# Designing a minibinder against a peroxiredoxin

The target was a peroxiredoxin from Candidatus Nanohaloarchaea.

Target sequence: MVEVGEKAPFFSEMKVGGESDEFVLERKLDFGPVVLAFFPAAFSSPCEEEFDKLKNLSKSLSRSQGHVVGVSADSPFCLEKFREDKEVDFDLVSDMGGRVSSSYGVKVDIPELGLYGVSNRSVFVLDAEGNVIFKWAAENPAEQPDMDRVRKEVKSLSR

Starting binder sequence: PSKYDRARELLAIVQETGKYKNPQQKKIAQIIQEQLDEAAQKGDYDNDEDFDAIIEDLEDILQ

All structures and binding effects were computed from modelled interfaces rather than measured.

## Step 1: Q33E/N47D

The binder's Gln33, in helix 2, had no steady partner, while its loop residue Asn47 hydrogen-bonded to target Asn56. Making both acidic was disfavored by the calculation. The variant could not be placed reliably, so no contacts explained the loss, and the starting design remained the incumbent, or best design so far.

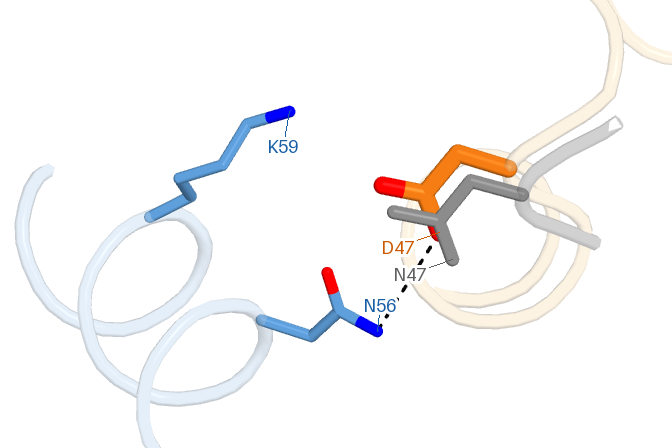
N47D is shown with the old side chain gray, the new one orange, and target Asn56 and Lys59 blue. Each close-up shows one of several predicted models, with close polar atoms joined by dashes; the text counts only contacts that most of the models share.

## Step 2: Q35D/N47D

The same loop change was paired with aspartate at binder Gln35, a helix 2 residue hydrogen-bonded to target Ser62, Arg63 and the Lys59 backbone. The pair was predicted to bind more weakly and was dropped. Its placement was uncertain, but aspartate is shorter than glutamine and cannot donate a hydrogen bond to a backbone carbonyl, which may have mattered.

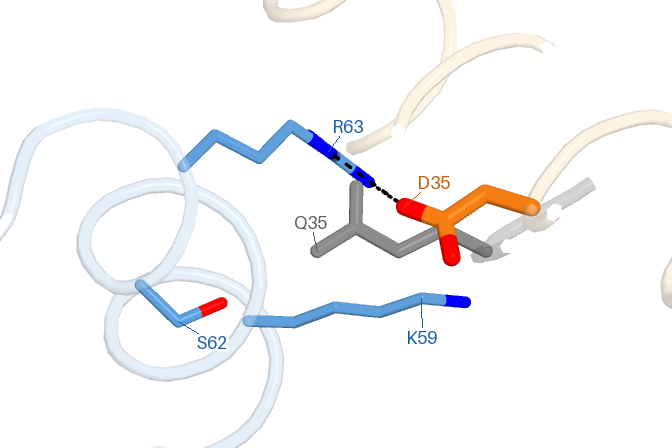
Q35D is shown with target Lys59, Ser62 and Arg63.

## Step 3: D50L/E56R

In binder helix 3, Asp50 grazed target Asn56 and Lys59, while Glu56 formed a salt bridge with target Arg151 close to Asp148. Substituting leucine and arginine brought a large predicted loss, and the incumbent stood. No dependable binding mode emerged. Repulsion between the new arginine and target Arg151 was plausible, although the leucine could also have contributed.

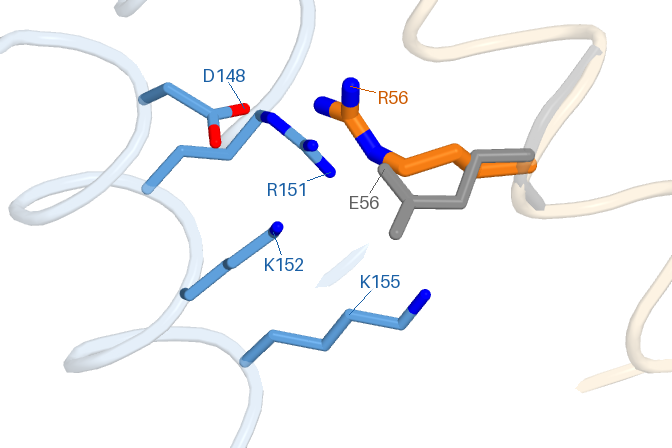
E56R is overlaid on the earlier pose beside target Asp148, Arg151, Lys152 and Lys155.

## Step 4: D50Y

Binder Asp50, only lightly in contact with target Asn56 and Lys59, became tyrosine. This variant was predicted to bind much more tightly and became the incumbent.

Tyr50 rested against both target residues, probably because a broad ring can cover an amide and the hydrocarbon stem of a lysine better than a short carboxylate can. Target Lys59 also gained a salt bridge with binder Glu38, though it now lay near the positive charge of binder Lys42.

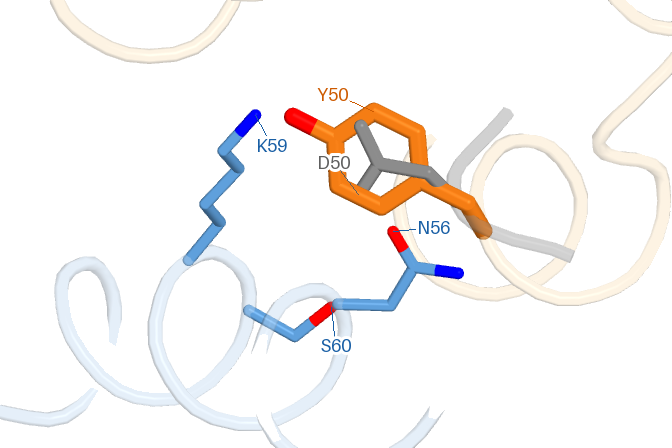
D50Y is shown with target Asn56, Lys59 and Ser60.

## Step 5: Y50E

Glutamate replaced the binder's Tyr50, which lay against target Asn56 and Lys59. The change was predicted to destabilize the complex, so tyrosine stayed. Glu50 formed a salt bridge with target Lys59, but binder Glu38 lost its own. Exchanging one ion pair for another apparently did not repay the loss of the ring.

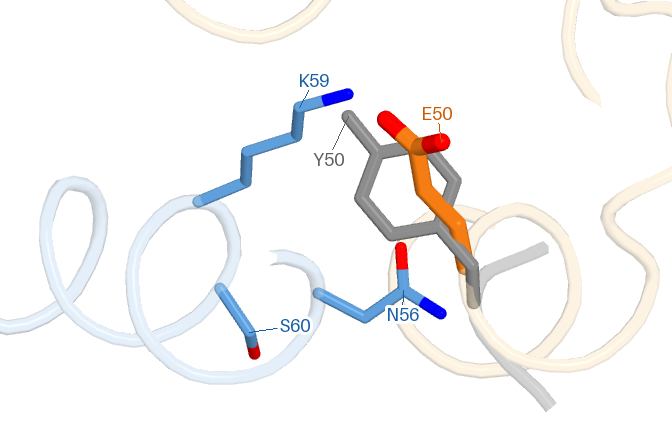
Y50E appears beside target Asn56, Lys59 and Ser60.

## Step 6: I31W/A53W

Binder Ile31, in helix 2, leaned on target Arg63, and binder Ala53, in helix 3, on target Arg151. Tryptophan at both positions was strongly disfavored by the calculation and was not kept.

Trp31 hydrogen-bonded to the target backbone at Lys59 and Leu61, while Trp53 met a broad target patch including Asn56, Met147 and Asp148. However, the binder shifted: its Ile28 and Ile32 left target Arg63, and its Gln35 lost the backbone hydrogen bond. The added bulk seemingly made new contacts at the expense of the original fit.

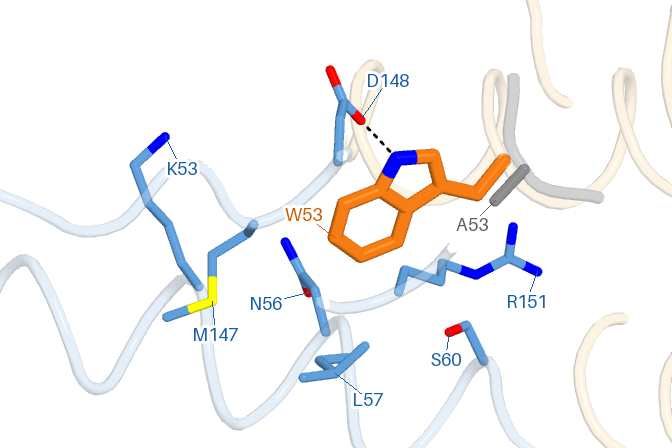
A53W is shown among target Asn56, Leu57, Ser60, Met147, Asp148 and Arg151.

## Step 7: N47D

Binder Asn47, hydrogen-bonded to target Asn56, was now changed alone. Predicted binding was essentially unchanged, and the incumbent was retained. Asp47 preserved the bond, while binder Glu49 gained a hydrogen bond to the target's Asp148 backbone but approached the negative charges of Asp146 and Asp148. This suggested that Q33E and Q35D drove the earlier losses, although those designs lacked Tyr50.

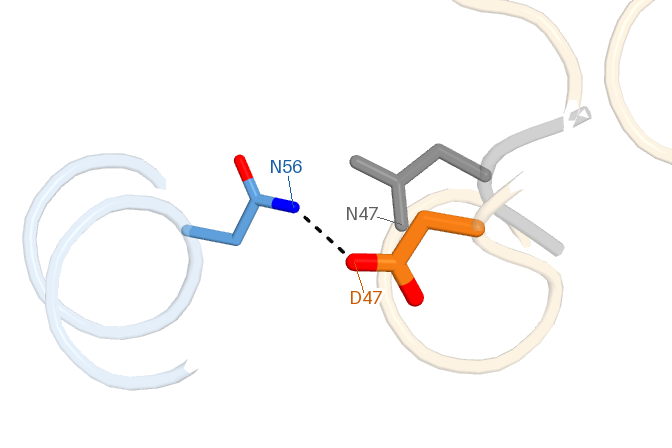
N47D appears beside target Asn56.

## Step 8: A53Y/I54E

In binder helix 3, Ala53 contacted target Arg151, and Ile54 just reached target Arg63. Tyrosine and glutamate together gave a predicted loss and were discarded.

Tyr53 spread over target Asn56, Leu57, Ser60 and Arg151 and hydrogen-bonded to Asp148. Glu54 formed salt bridges with target Lys59 and Arg63. Meanwhile, the binder's Glu38 salt bridge and Asn47 hydrogen bond disappeared, so the new interactions may have competed with established ones.

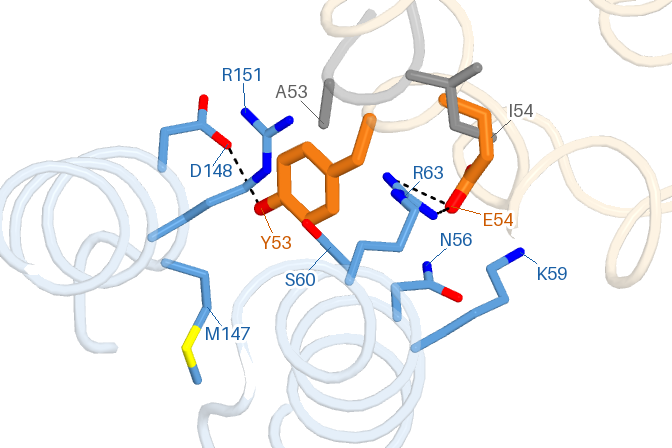
A53Y/I54E is shown with target Asn56, Lys59, Ser60, Arg63, Asp148 and Arg151.

## Step 9: Q24R/I31L

In binder helix 2, Gln24 skimmed target Arg63 and Gln65, while Ile31 lay against that arginine. Arginine at 24 with leucine at 31 was favored by the calculation, giving a new incumbent.

Arg24 hydrogen-bonded to the target backbone at Ser62 and Arg63 and rested on Gln65. Leu31 kept the contact with target Arg63, and binder Glu49 came near target Asp148. Arginine's long reach and hydrogen-bond donors probably suited the carbonyls exposed near the end of the target helix, but neither change was tested alone.

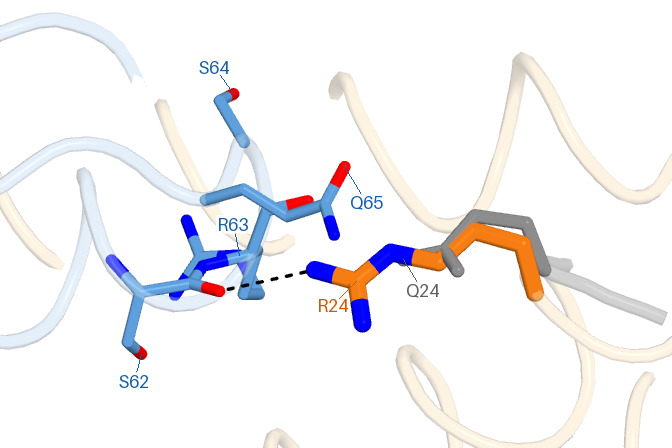
Q24R is shown with target Ser62, Arg63, Ser64 and Gln65.

## Step 10: E56K

Binder Glu56, now salt-bridged to target Arg151 and Lys155, became lysine. The variant was predicted to bind far more weakly and was rejected. It found no reliable position on the target, most likely because reversing the charge turned attraction to this basic patch into repulsion.

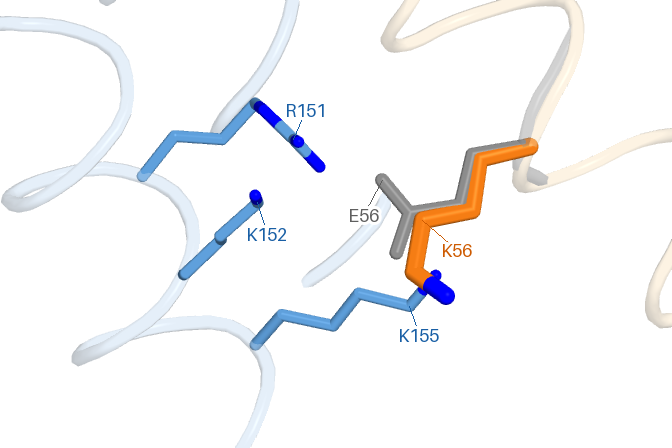
E56K is overlaid on the earlier pose beside target Arg151, Lys152 and Lys155.

## Step 11: E34D/I54M

Binder Glu34, in helix 2, made no lasting target contact, and Ile54 brushed target Arg63. The calculation was indifferent to aspartate and methionine here, so the incumbent stayed. Asp34 remained unengaged and Met54 was just as peripheral as isoleucine, probably leaving the interface much as before.

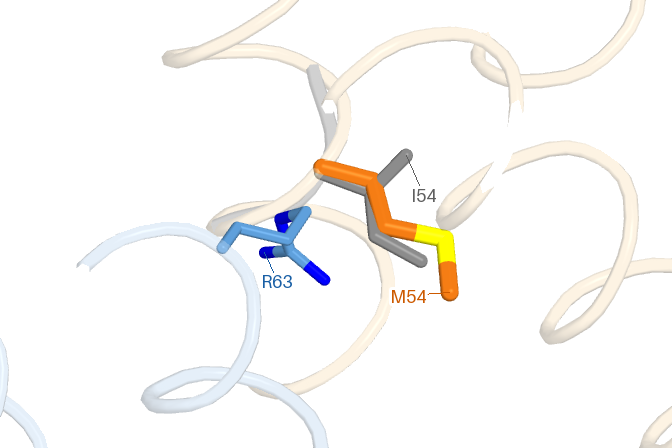
I54M appears beside target Arg63.

## Step 12: Q35E/A53E

Glutamate replaced both binder Gln35, which engaged target Lys59, Ser62 and Arg63, and binder Ala53, which touched target Arg151. A large predicted loss followed, and neither was kept. The modelled arrangement was unreliable. Nearby positive charges were evidently not enough, perhaps because position 35 needed an amide donor or position 53 a small side chain.

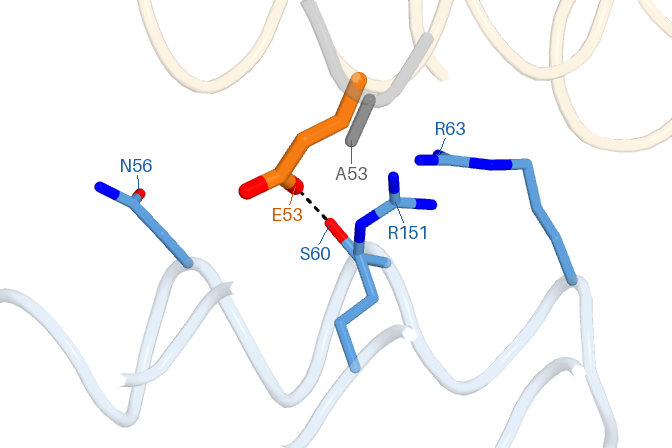
A53E is shown with target Asn56, Ser60, Arg63 and Arg151.

## Step 13: K27Q/I54M

Binder Lys27, in helix 2 and without a regular target partner, became glutamine, while Ile54, at the fringe of target Arg63, again became methionine. Predicted binding stayed about level, leaving the incumbent in place. Neither new residue gained a contact, which likely explained the tolerance.

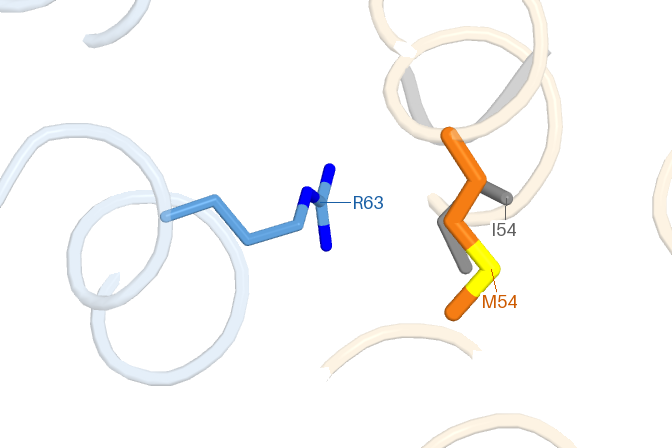
I54M is shown with target Arg63.

## Step 14: K27Q/E34D

Neither Lys27 nor Glu34 of the binder consistently touched the target. Changing them together produced no clear predicted gain or loss, and the incumbent was kept. Both positions stayed out of the interface. A salt bridge appeared between binder Lys42 and target Glu87, without evident benefit.

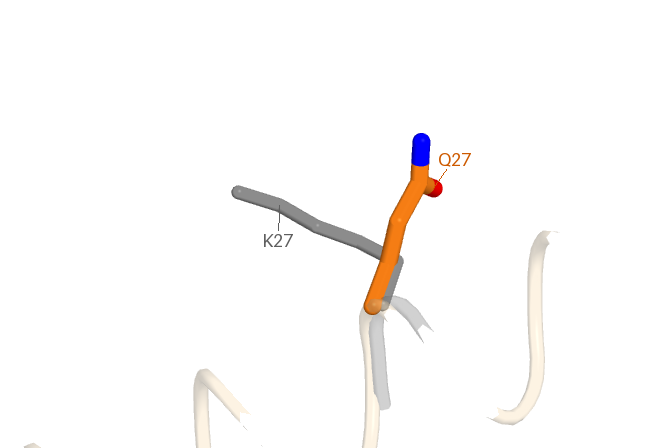
K27Q is shown with no target residue near enough to draw.

## Step 15: Y50F

This change removed the hydroxyl from binder Tyr50, which lay on target Asn56 and Lys59. It was disfavored by the calculation, and tyrosine was retained. Phe50 touched the same residues, so the contacts did not explain the difference, although the comparison implied a role for the hydroxyl.

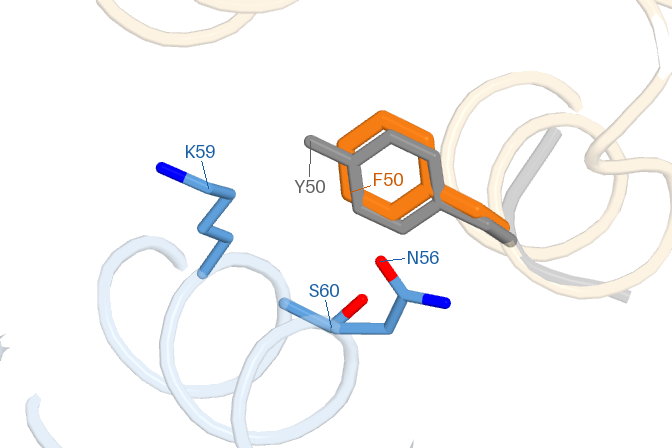
Y50F appears beside target Asn56, Lys59 and Ser60.

## Step 16: E49W/A53F

Binder Glu49, in helix 3, lay near target Asp146 and against Asp148, hydrogen-bonding to the latter's backbone, while binder Ala53 touched target Arg151. Tryptophan and phenylalanine were predicted to destabilize the complex greatly and were dropped.

Trp49 contacted target Lys53, Asn56, Met147 and Asp148, and Phe53 met target Ser60, Asp148 and Arg151. These added contacts did not account for the loss. Crowding at binder position 53 was possible, as in steps 6 and 8, but that position was never changed alone.

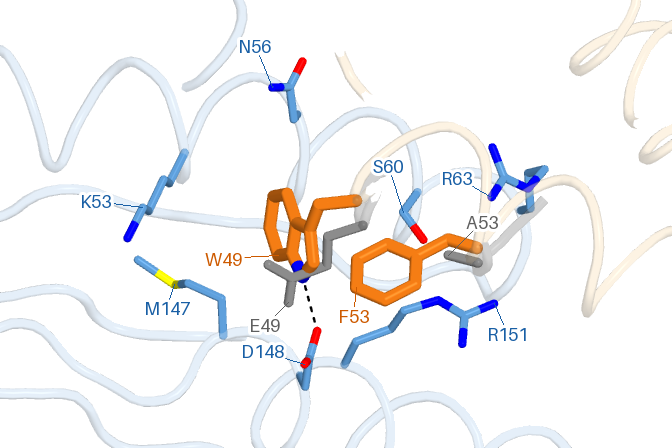
E49W/A53F is shown among target Lys53, Asn56, Ser60, Met147, Asp148 and Arg151.

## Step 17: Y50M

Methionine replaced the binder's Tyr50 ring over target Asn56 and Lys59. Much weaker binding was predicted, so the incumbent stood. Met50 made only glancing contact with those residues, suggesting that a flexible hydrophobic chain could not substitute for a flat aromatic surface.

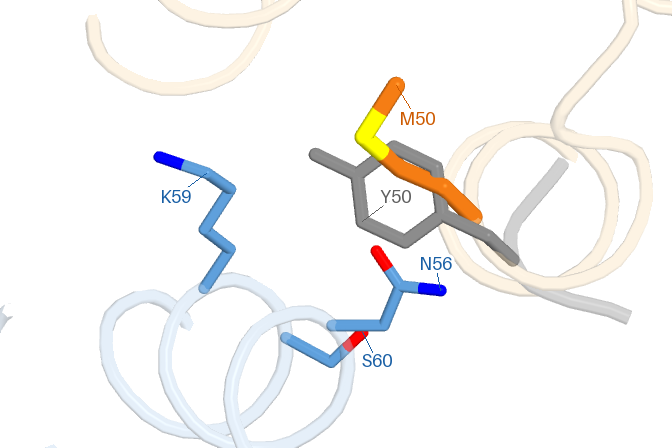
Y50M is shown with target Asn56, Lys59 and Ser60.

## Step 18: Q35R/E38W

In binder helix 2, Gln35 hydrogen-bonded to target Lys59, Ser62 and Arg63, and Glu38 paired with the same lysine. The calculation strongly disfavored arginine and tryptophan here, and both were discarded. No trustworthy arrangement resulted. Adding a positive charge and removing a negative one beside basic target residues may have been responsible, as may the extra bulk.

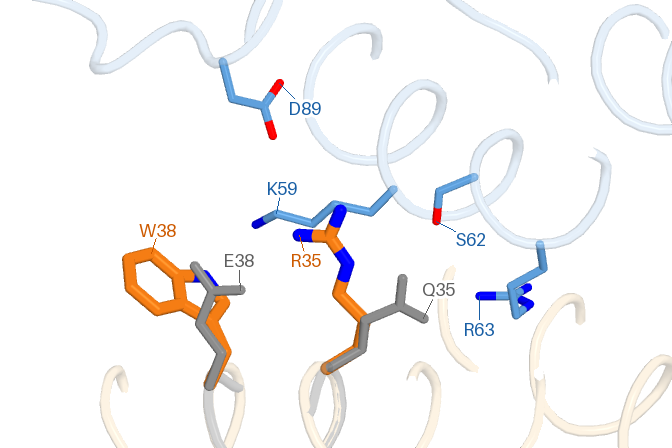
Q35R/E38W is overlaid on the earlier pose beside target Lys59, Ser62, Arg63 and Asp89.

## Step 19: Q35Y/E56D

Tyrosine replaced binder Gln35, the partner of target Lys59, Ser62 and Arg63, and aspartate replaced binder Glu56, which bridged target Arg151 and Lys155. The predicted loss was large, and the incumbent remained. The variant's placement was unresolved. A ring may have fitted the glutamine site poorly, or the shorter acid may have fallen short of its partners.

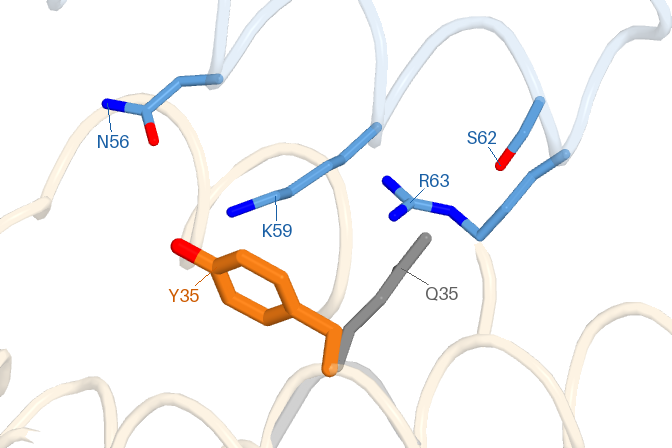
Q35Y is overlaid on the earlier pose beside target Asn56, Lys59, Ser62 and Arg63.

## The final design: Q24R/I31L/D50Y

The best design carried the changes from steps 4 and 9. It had a confidently modelled interface and was predicted to bind far more tightly than the starting binder.

Final sequence: PSKYDRARELLAIVQETGKYKNPRQKKIAQLIQEQLDEAAQKGDYDNDEYFDAIIEDLEDILQ

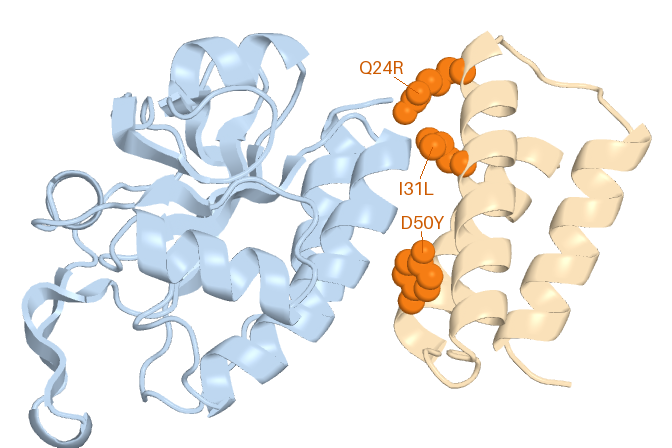
The final complex shows the target in pale blue, the binder in pale orange and the Q24R/I31L/D50Y side chains as orange spheres.

## What this target wants from a binder

The predictions favored tyrosine at binder position 50, lying over target Asn56 and Lys59. Phenylalanine and glutamate were poorer there, and methionine and aspartate much poorer.

On binder helix 2, the favored design placed aliphatic side chains at 28, 31 and 32 around target Arg63, glutamine at 35 for hydrogen bonds, and glutamate at 38 opposite target Lys59. Arg24, favored together with Leu31, reached the target backbone. On binder helix 3, acidic Glu56, Asp57 and Asp60 complemented the basic surface formed by target Arg63, Arg151 and Lys155. Binder positions 27, 34, 47 and 54 tolerated the modest changes tried.

The predictions argued against a positive charge at binder position 56 and, on the evidence of paired changes only, against replacing Gln35 or enlarging Ala53. Extra contacts from bulky residues did not by themselves bring a predicted gain, and the favored designs strengthened marginal contacts while preserving the existing fit.